# Interface edits in an antibody Fv designed against TusA

The target was the sulfurtransferase TusA from Buchnera aphidicola, and the site lay mainly on its strands and an adjoining helix. All structures were predicted, and the binding outcomes were computed from them rather than measured.

Target sequence: MLKKKYQLNLKGYRCPNFLLTLRKKTRFVSSGQKIIILTNDISNQRDIITFCHFMNYTLLSYKIIKLSFQYILKKK

Starting Fv: VH: QVQLQQPGAELVKPGASVKLSCKASGYTFTDSDMNWVKQRPGQGLEWIGNIFIRFLSTNYNERFKSKATLTVDTSSSTAYMQLSSLTSDDSAVYYCARKDTPEQYLGYWGQGTLVTVSA VL: EIVMTQAAPSVPVTPGESVSISCRSSKSVLFLEGENELYWFLQRPGQSPQLLIYRASNRLSGVPDRFSGSGSGTAFTLRISRVEAEDVGVYYCLQQDDLPYTFGAGTKLELK

This is the structural model for those sequences.
């Protein structure tokens, strides 16, 4: 279960619970750490943009893996 | 088919600025990022930065942070890189390149713009 | 910043020989579950870089099967079986695991 990078599976979450859960589960992330967010709804992308701006994260990359989206963020 | 169209050459004077263009076609411009890469004559490749177009989010290599500014014009599907305060060290070929969707590899490259900084 | 090292600046070959080009990273570029963010490019004289191999071992469509990539973590190899004249150029590795993205200095493949 231990990960080198913090990974959050948020598949099935929709507004407003997606952003609320994302903020809650990232409270302990330190500057310079990467987090990986898995979603299955393209509409979550707006919330990820908002999260990055508000919580001071940089988008490093995103990927499409089968039927899901994976976002890699780094806390500034 | 995916195309990234760049002007072949730019001749500029030291101290000036230049704005390089990369016109995209054959795909949905906002679905990918745009990356910029520098290559001095006979030298290797340096990543300058990228812009995630839908996010309007930029990342810069620290070496280029005060030199390069990345922007986009989504109405014309064109990415831009402005280089400021030009010196002879800025003479190079500059490529734009985008990642494939969904695999996210840098598979699509422009032909490059040769920038020559000359008094 | 992850430093990419290609120890050999050039490799002379005779057509028909097989050759290996190495690339090492200063930090692991292994992303989740065995996906290495390591990429191989060929730049032929006067041309843009051309992607050959993505994520260490996946050949891009249209790239001949005499090109293969291997390795994981910090050490990677591009193998070219039965080198042909059109394979001449400079080979670069690239990591996309962390920003800034960084290239190796390149390995020039030259005919003897």

Numbering is sequential along each chain. Binder residues are labelled HC (heavy chain) or LC (light chain). Each mutant was built on, and compared with, the best design so far, called the incumbent.

## 1. HC P102Y/LC F31L

The binder was changed by HC P102Y/LC F31L, with no net effect on predicted binding. In CDR-H3, the proline had only grazed target K63 and I64, whereas tyrosine lay against I64 and I65. In CDR-L1, leucine kept the phenylalanine's contacts with target K5, I36 and I72 and added a backbone hydrogen bond to K5. Neither edit was retained.

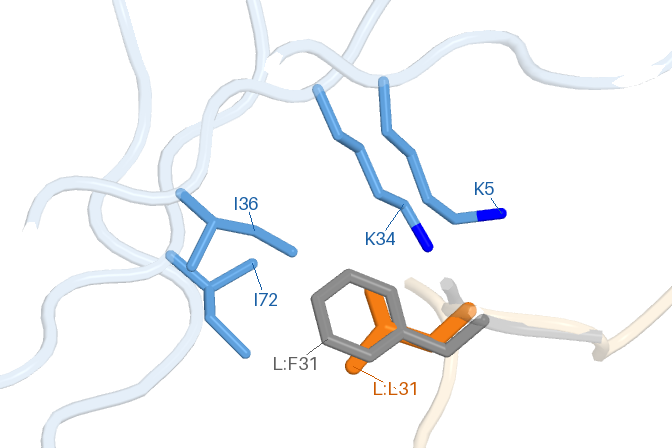
LC F31L near target K5, K34, I36 and I72, with the old binder laid onto the new pose (old side chain gray, new orange, target residues blue). The close-ups each come from a single predicted structure, whose polar contacts are dashed; a bond that most other predictions lack is treated as absent in the text.

## 2. HC R54H/LC R55Y

Mutant HC R54H/LC R55Y showed greatly diminished predicted binding and was discarded. HC R54 (CDR-H2) had brushed target Q45, and LC R55 (CDR-L2) had sat near the like-charged K63. Removing that repulsion might have seemed useful, but the mutant could not be placed reliably, leaving the cause unresolved.

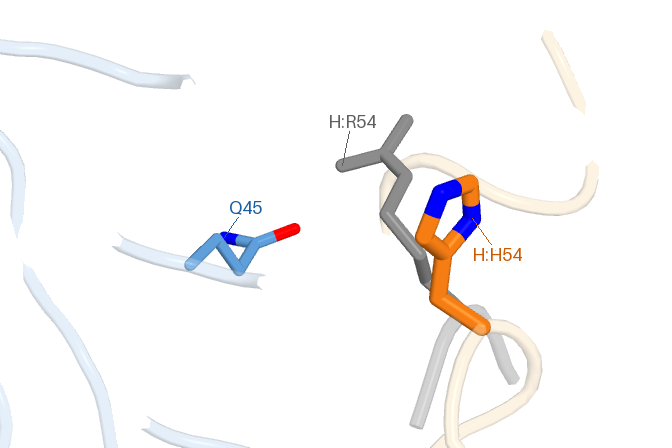
HC R54H near target Q45, with the mutant laid onto the earlier pose.

## 3. HC F52S/HC F55Y/LC L32F

Given HC F52S/HC F55Y/LC L32F, the model expected far weaker binding, and the incumbent stayed. In CDR-H2, HC F52 had covered target L59 through Y62, while HC F55 nestled among Q45, I49, L59, Y62 and Y71. LC L32 had touched target I36. No dependable pose emerged. Removing one ring and adding a hydroxyl to the other plausibly disrupted a largely nonpolar patch.

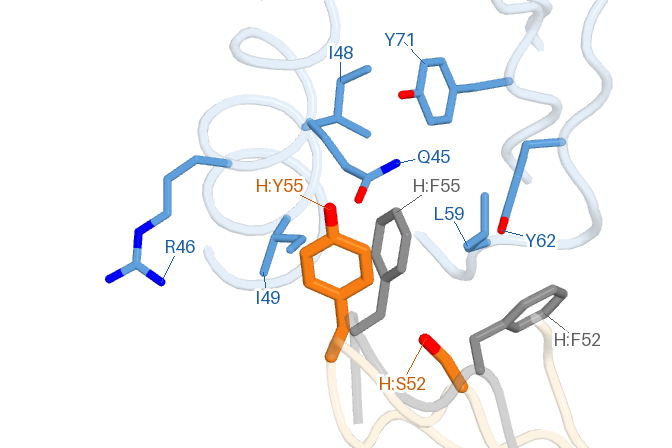
HC F52S/F55Y laid onto the earlier pose, near target Q45, I49, L59, Y62 and Y71.

## 4. HC S57V/P102Y

HC S57V/P102Y greatly improved predicted target engagement, and both edits were carried forward. In CDR-H2, serine had made no lasting contact, whereas valine met target I49, a suitably hydrophobic partner. HC Y102 formed a backbone hydrogen bond to target K63, and HC R54 settled against Y62. Since the tyrosine had brought no net gain in mutant 1, valine was the likelier contributor, though it was never tested alone.

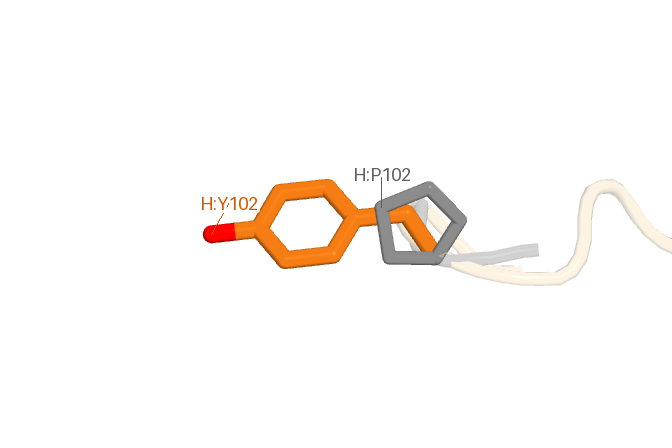
HC P102Y, with the old binder laid onto the new pose and no target residue close enough to draw.

## 5. HC R54K/LC E33P

The binder was changed by HC R54K/LC E33P, and predicted binding was enhanced, making this the incumbent. Lysine kept the arginine's positive charge and packing on target Y62 but lost its hydrogen bond there. Neither residue at LC 33, in CDR-L1, held a steady contact. The contacts did not explain the gain, although proline may have stiffened the loop.

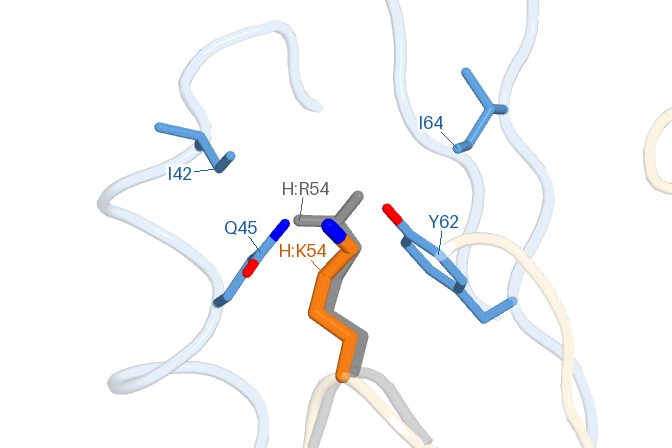
HC R54K near target I42, Q45, Y62 and I64.

## 6. HC E103T/G107D

Mutant HC E103T/G107D showed enhanced predicted binding and replaced the incumbent. Neither CDR-H3 position engaged the target steadily, before or after. However, HC T101 now lay along target Y62, K63 and I64 and formed a backbone-to-backbone hydrogen bond with I64. HC Y102 lost its bond to K63, and HC F52 its contact with L60. The edits probably acted indirectly, by reshaping the loop.

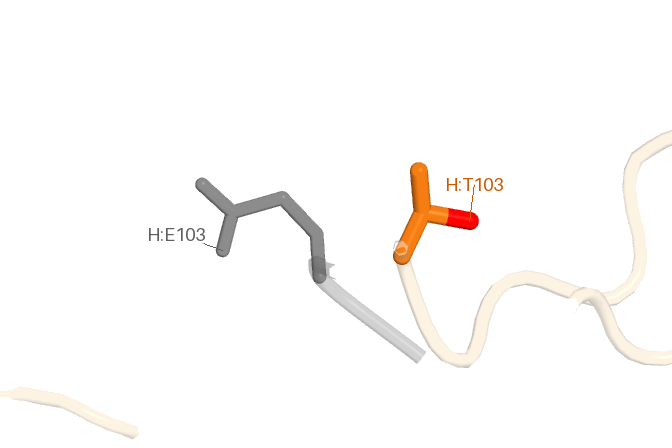
HC E103T, with no target residue close enough to draw.

## 7. HC V57P/Y102W

Given HC V57P/Y102W, the model expected much poorer binding, and both edits were dropped. Proline still touched target I49, and tryptophan still touched I64. The losses lay elsewhere: HC K54 left target Y62, HC T101 left K63, and HC Q104 lost its hydrogen bond to S61. A constrained backbone or a bulkier ring may have displaced these neighbours.

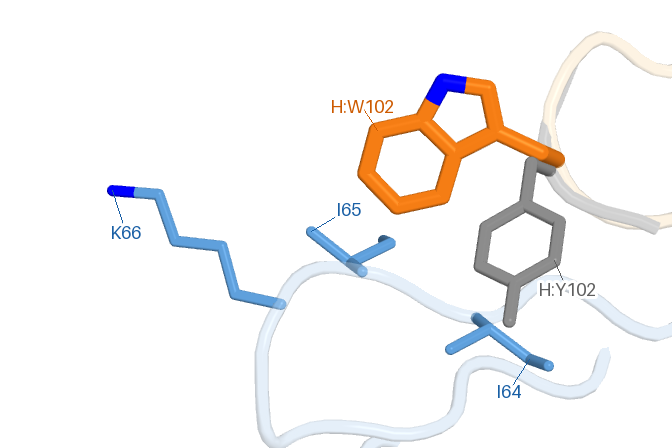
HC Y102W near target I64, I65 and K66.

## 8. LC F31L/L99V

With LC F31L/L99V, predicted target engagement was comparable to that of the incumbent, which stayed. Leucine kept target K34 and I72 but no longer reached I36, while LC L30 gained a backbone hydrogen bond to K5. In CDR-L3, valine rested on target L60 as leucine had. Smaller hydrophobic side chains apparently sufficed at both positions.

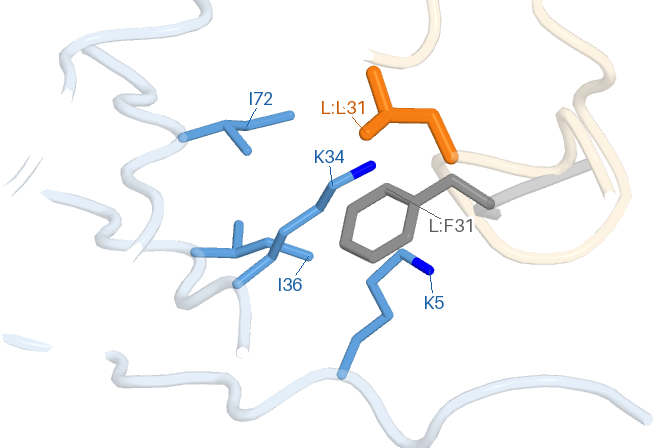
LC F31L near target K5, K34, I36 and I72.

## 9. HC T101S/LC P33V

The binder was changed by HC T101S/LC P33V, with no net effect on predicted binding, and neither edit was kept. Serine lost target K63 but retained Y62, I64 and the backbone bond, which needs no particular side chain. Valine gave up the contacts with target M1 and L2 that LC P33 made in the incumbent. Gains elsewhere, including HC D31 against I64 and a hydrogen bond from HC K54 to Y62, may have compensated.

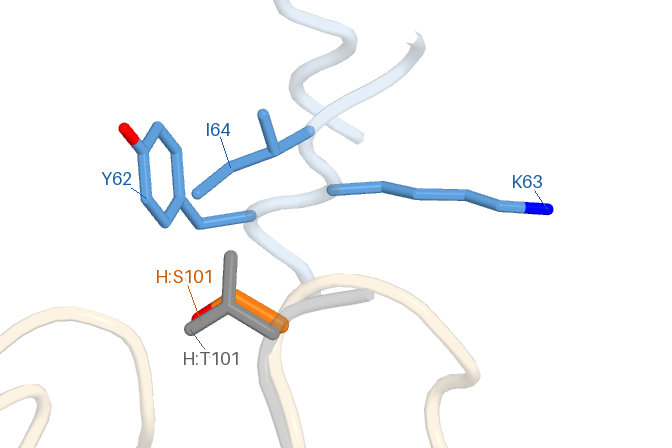
HC T101S near target Y62, K63 and I64.

## 10. HC F52L/LC D98N

Mutant HC F52L/LC D98N showed sharply diminished predicted binding and was rejected. Leucine reached only target L59, losing S61 and Y62. In CDR-L3, neutral asparagine gave up the aspartate's salt bridge with target K74. HC V57 also left I49, and the hydrogen bonds from HC N59 to the L59 backbone and from HC Q104 to S61 disappeared. Either edit could have contributed.

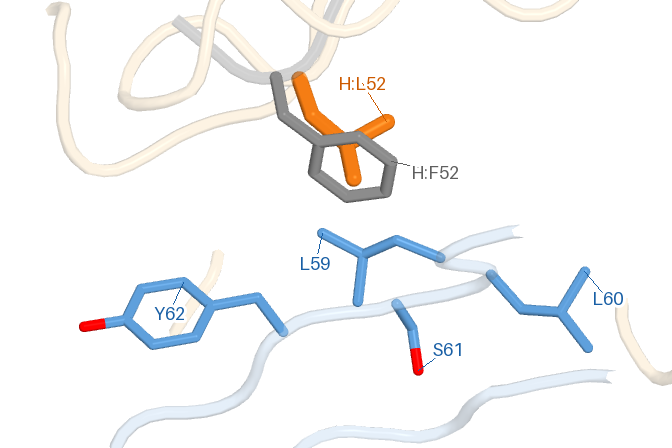
HC F52L near target L59, L60, S61 and Y62.

## 11. HC T101A/LC E35I

Given HC T101A/LC E35I, the model expected essentially unaltered binding, and the incumbent remained. Like serine, alanine lost target K63 but kept Y62, I64 and the backbone bond, suggesting that the hydroxyl was dispensable. HC D31 again met I64, while LC F31 left K34. LC 35 made no stable contact as either residue.

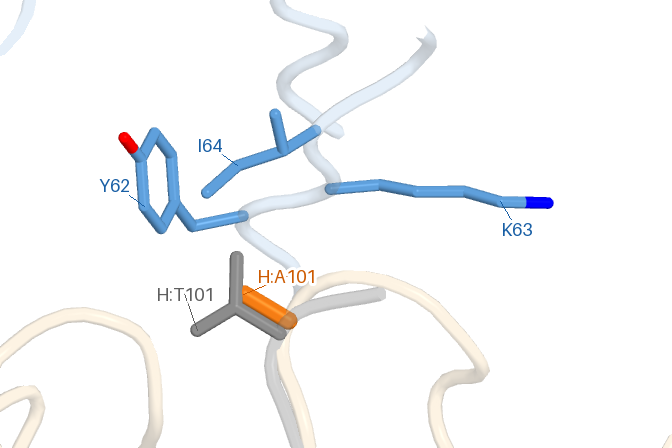
HC T101A near target Y62, K63 and I64.

## 12. HC F52I/N59F

HC F52I/N59F greatly reduced predicted target engagement and was not retained. Isoleucine, like leucine, touched only target L59. At HC 59, phenylalanine rested on target T58, but its ring could not replace the amide's hydrogen bond to the L59 backbone. HC V57 and HC Q104 again lost their respective holds on I49 and S61, suggesting a wider loosening.

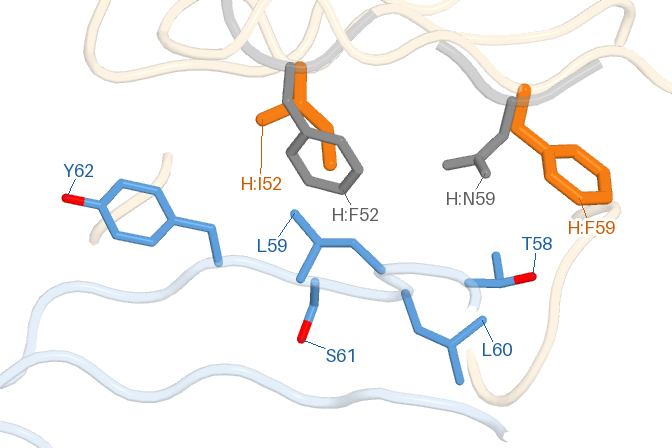
HC F52I/N59F near target T58, L59, L60, S61 and Y62.

## 13. HC F52L/Y102F

The binder was changed by HC F52L/Y102F, and predicted binding was severely impaired, so the incumbent stood. HC F102 preserved the packing on target I64, but HC L52 again lost S61 and Y62. HC V57 left I49, HC T101 left K63, and HC N59 lost its bond. The recurring pattern implicated the missing ring at HC 52, though that edit was never isolated.

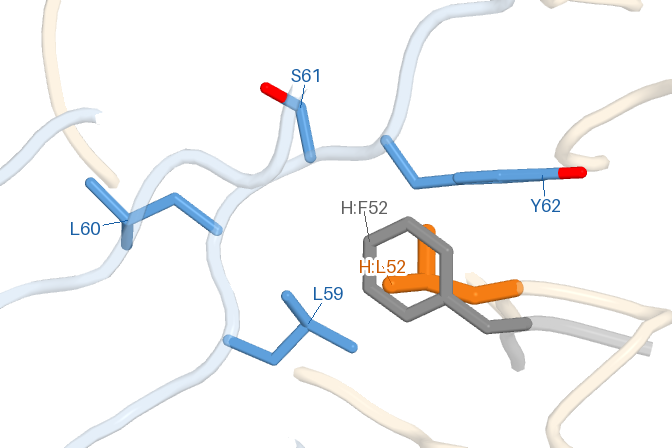
HC F52L near target L59, L60, S61 and Y62.

## 14. HC F55Y/N59D/Y102G

Mutant HC F55Y/N59D/Y102G showed greatly diminished predicted binding and was set aside. It yielded no trustworthy pose, so any of the edits may have been responsible. Tyrosine added a hydroxyl at the patch around target I49 and Y71, aspartate removed the side-chain hydrogen-bond donor facing the L59 backbone, and glycine removed the ring on I64.

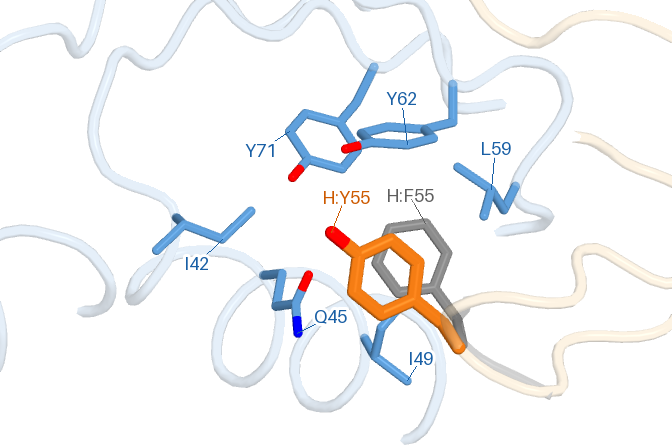
HC F55Y laid onto the earlier pose, near target I42, Q45, I49, L59, Y62 and Y71.

## 15. HC T101A/LC F31L/LC L99V

Given HC T101A/LC F31L/LC L99V, the model expected improved binding, and all three edits were adopted. HC A101 kept its backbone bond with target I64, and LC V99 stayed on L60. LC L31 exchanged packing on K34, I36 and I72 for a backbone-to-backbone hydrogen bond with target L2, while LC L30 met M1. HC D31 gained I64 and HC K54 bonded to Y62, although HC F55 left L59. These edits had appeared in the neutral mutants 8 and 11, so the benefit seemed to depend on their combination.

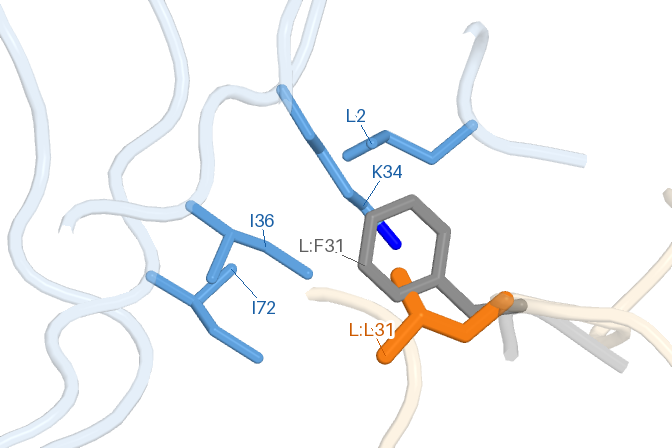
LC F31L near target L2, K34, I36 and I72.

## What the target wants from a binder

Mutant 15 was the best design overall, with a confidently modelled interface and predicted binding far above that of the start.

Final Fv: VH: QVQLQQPGAELVKPGASVKLSCKASGYTFTDSDMNWVKQRPGQGLEWIGNIFIKFLVTNYNERFKSKATLTVDTSSSTAYMQLSSLTSDDSAVYYCARKDAYTQYLDYWGQGTLVTVSA VL: EIVMTQAAPSVPVTPGESVSISCRSSKSVLLLPGENELYWFLQRPGQSPQLLIYRASNRLSGVPDRFSGSGSGTAFTLRISRVEAEDVGVYYCLQQDDVPYTFGAGTKLELK

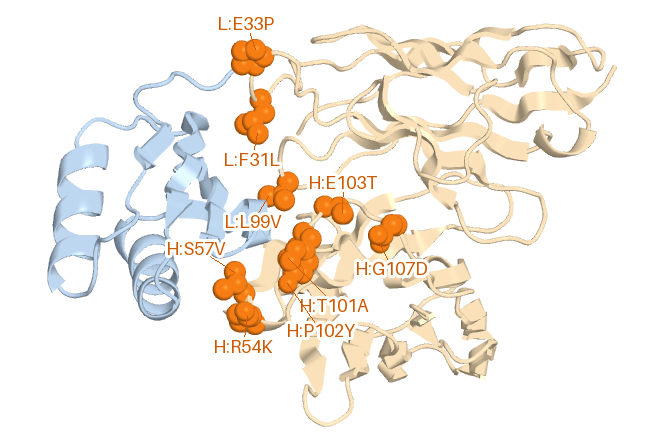
The whole final complex, with the target pale blue, the binder pale orange and side chains differing from the start as orange spheres.

The predictions favored a hydrophobic CDR-H2: HC F52 across target L59, S61 and Y62, HC F55 against the helix and Y71, and HC V57 on I49. Beside these, HC N59 bonded to the L59 backbone and HC K54 to Y62. In CDR-H3, they favored a small residue at HC 101 pairing with the I64 backbone, HC Y102 against I64, and polar HC Q104 at S61. On the light chain, they favored acidic LC D97 and LC D98 opposite target K34 and K74, a modest hydrophobic residue at LC 99 on L60, and CDR-L1 backbone pairing with the target's N-terminus.

The clearest thing to avoid was losing the ring at HC 52, as every such mutant fared far worse in the predictions. HC F55Y, replacement of HC N59 or HC Y102, HC V57P, LC D98N and HC R54H/LC R55Y were also disfavored, but only in combinations that left their individual effects uncertain.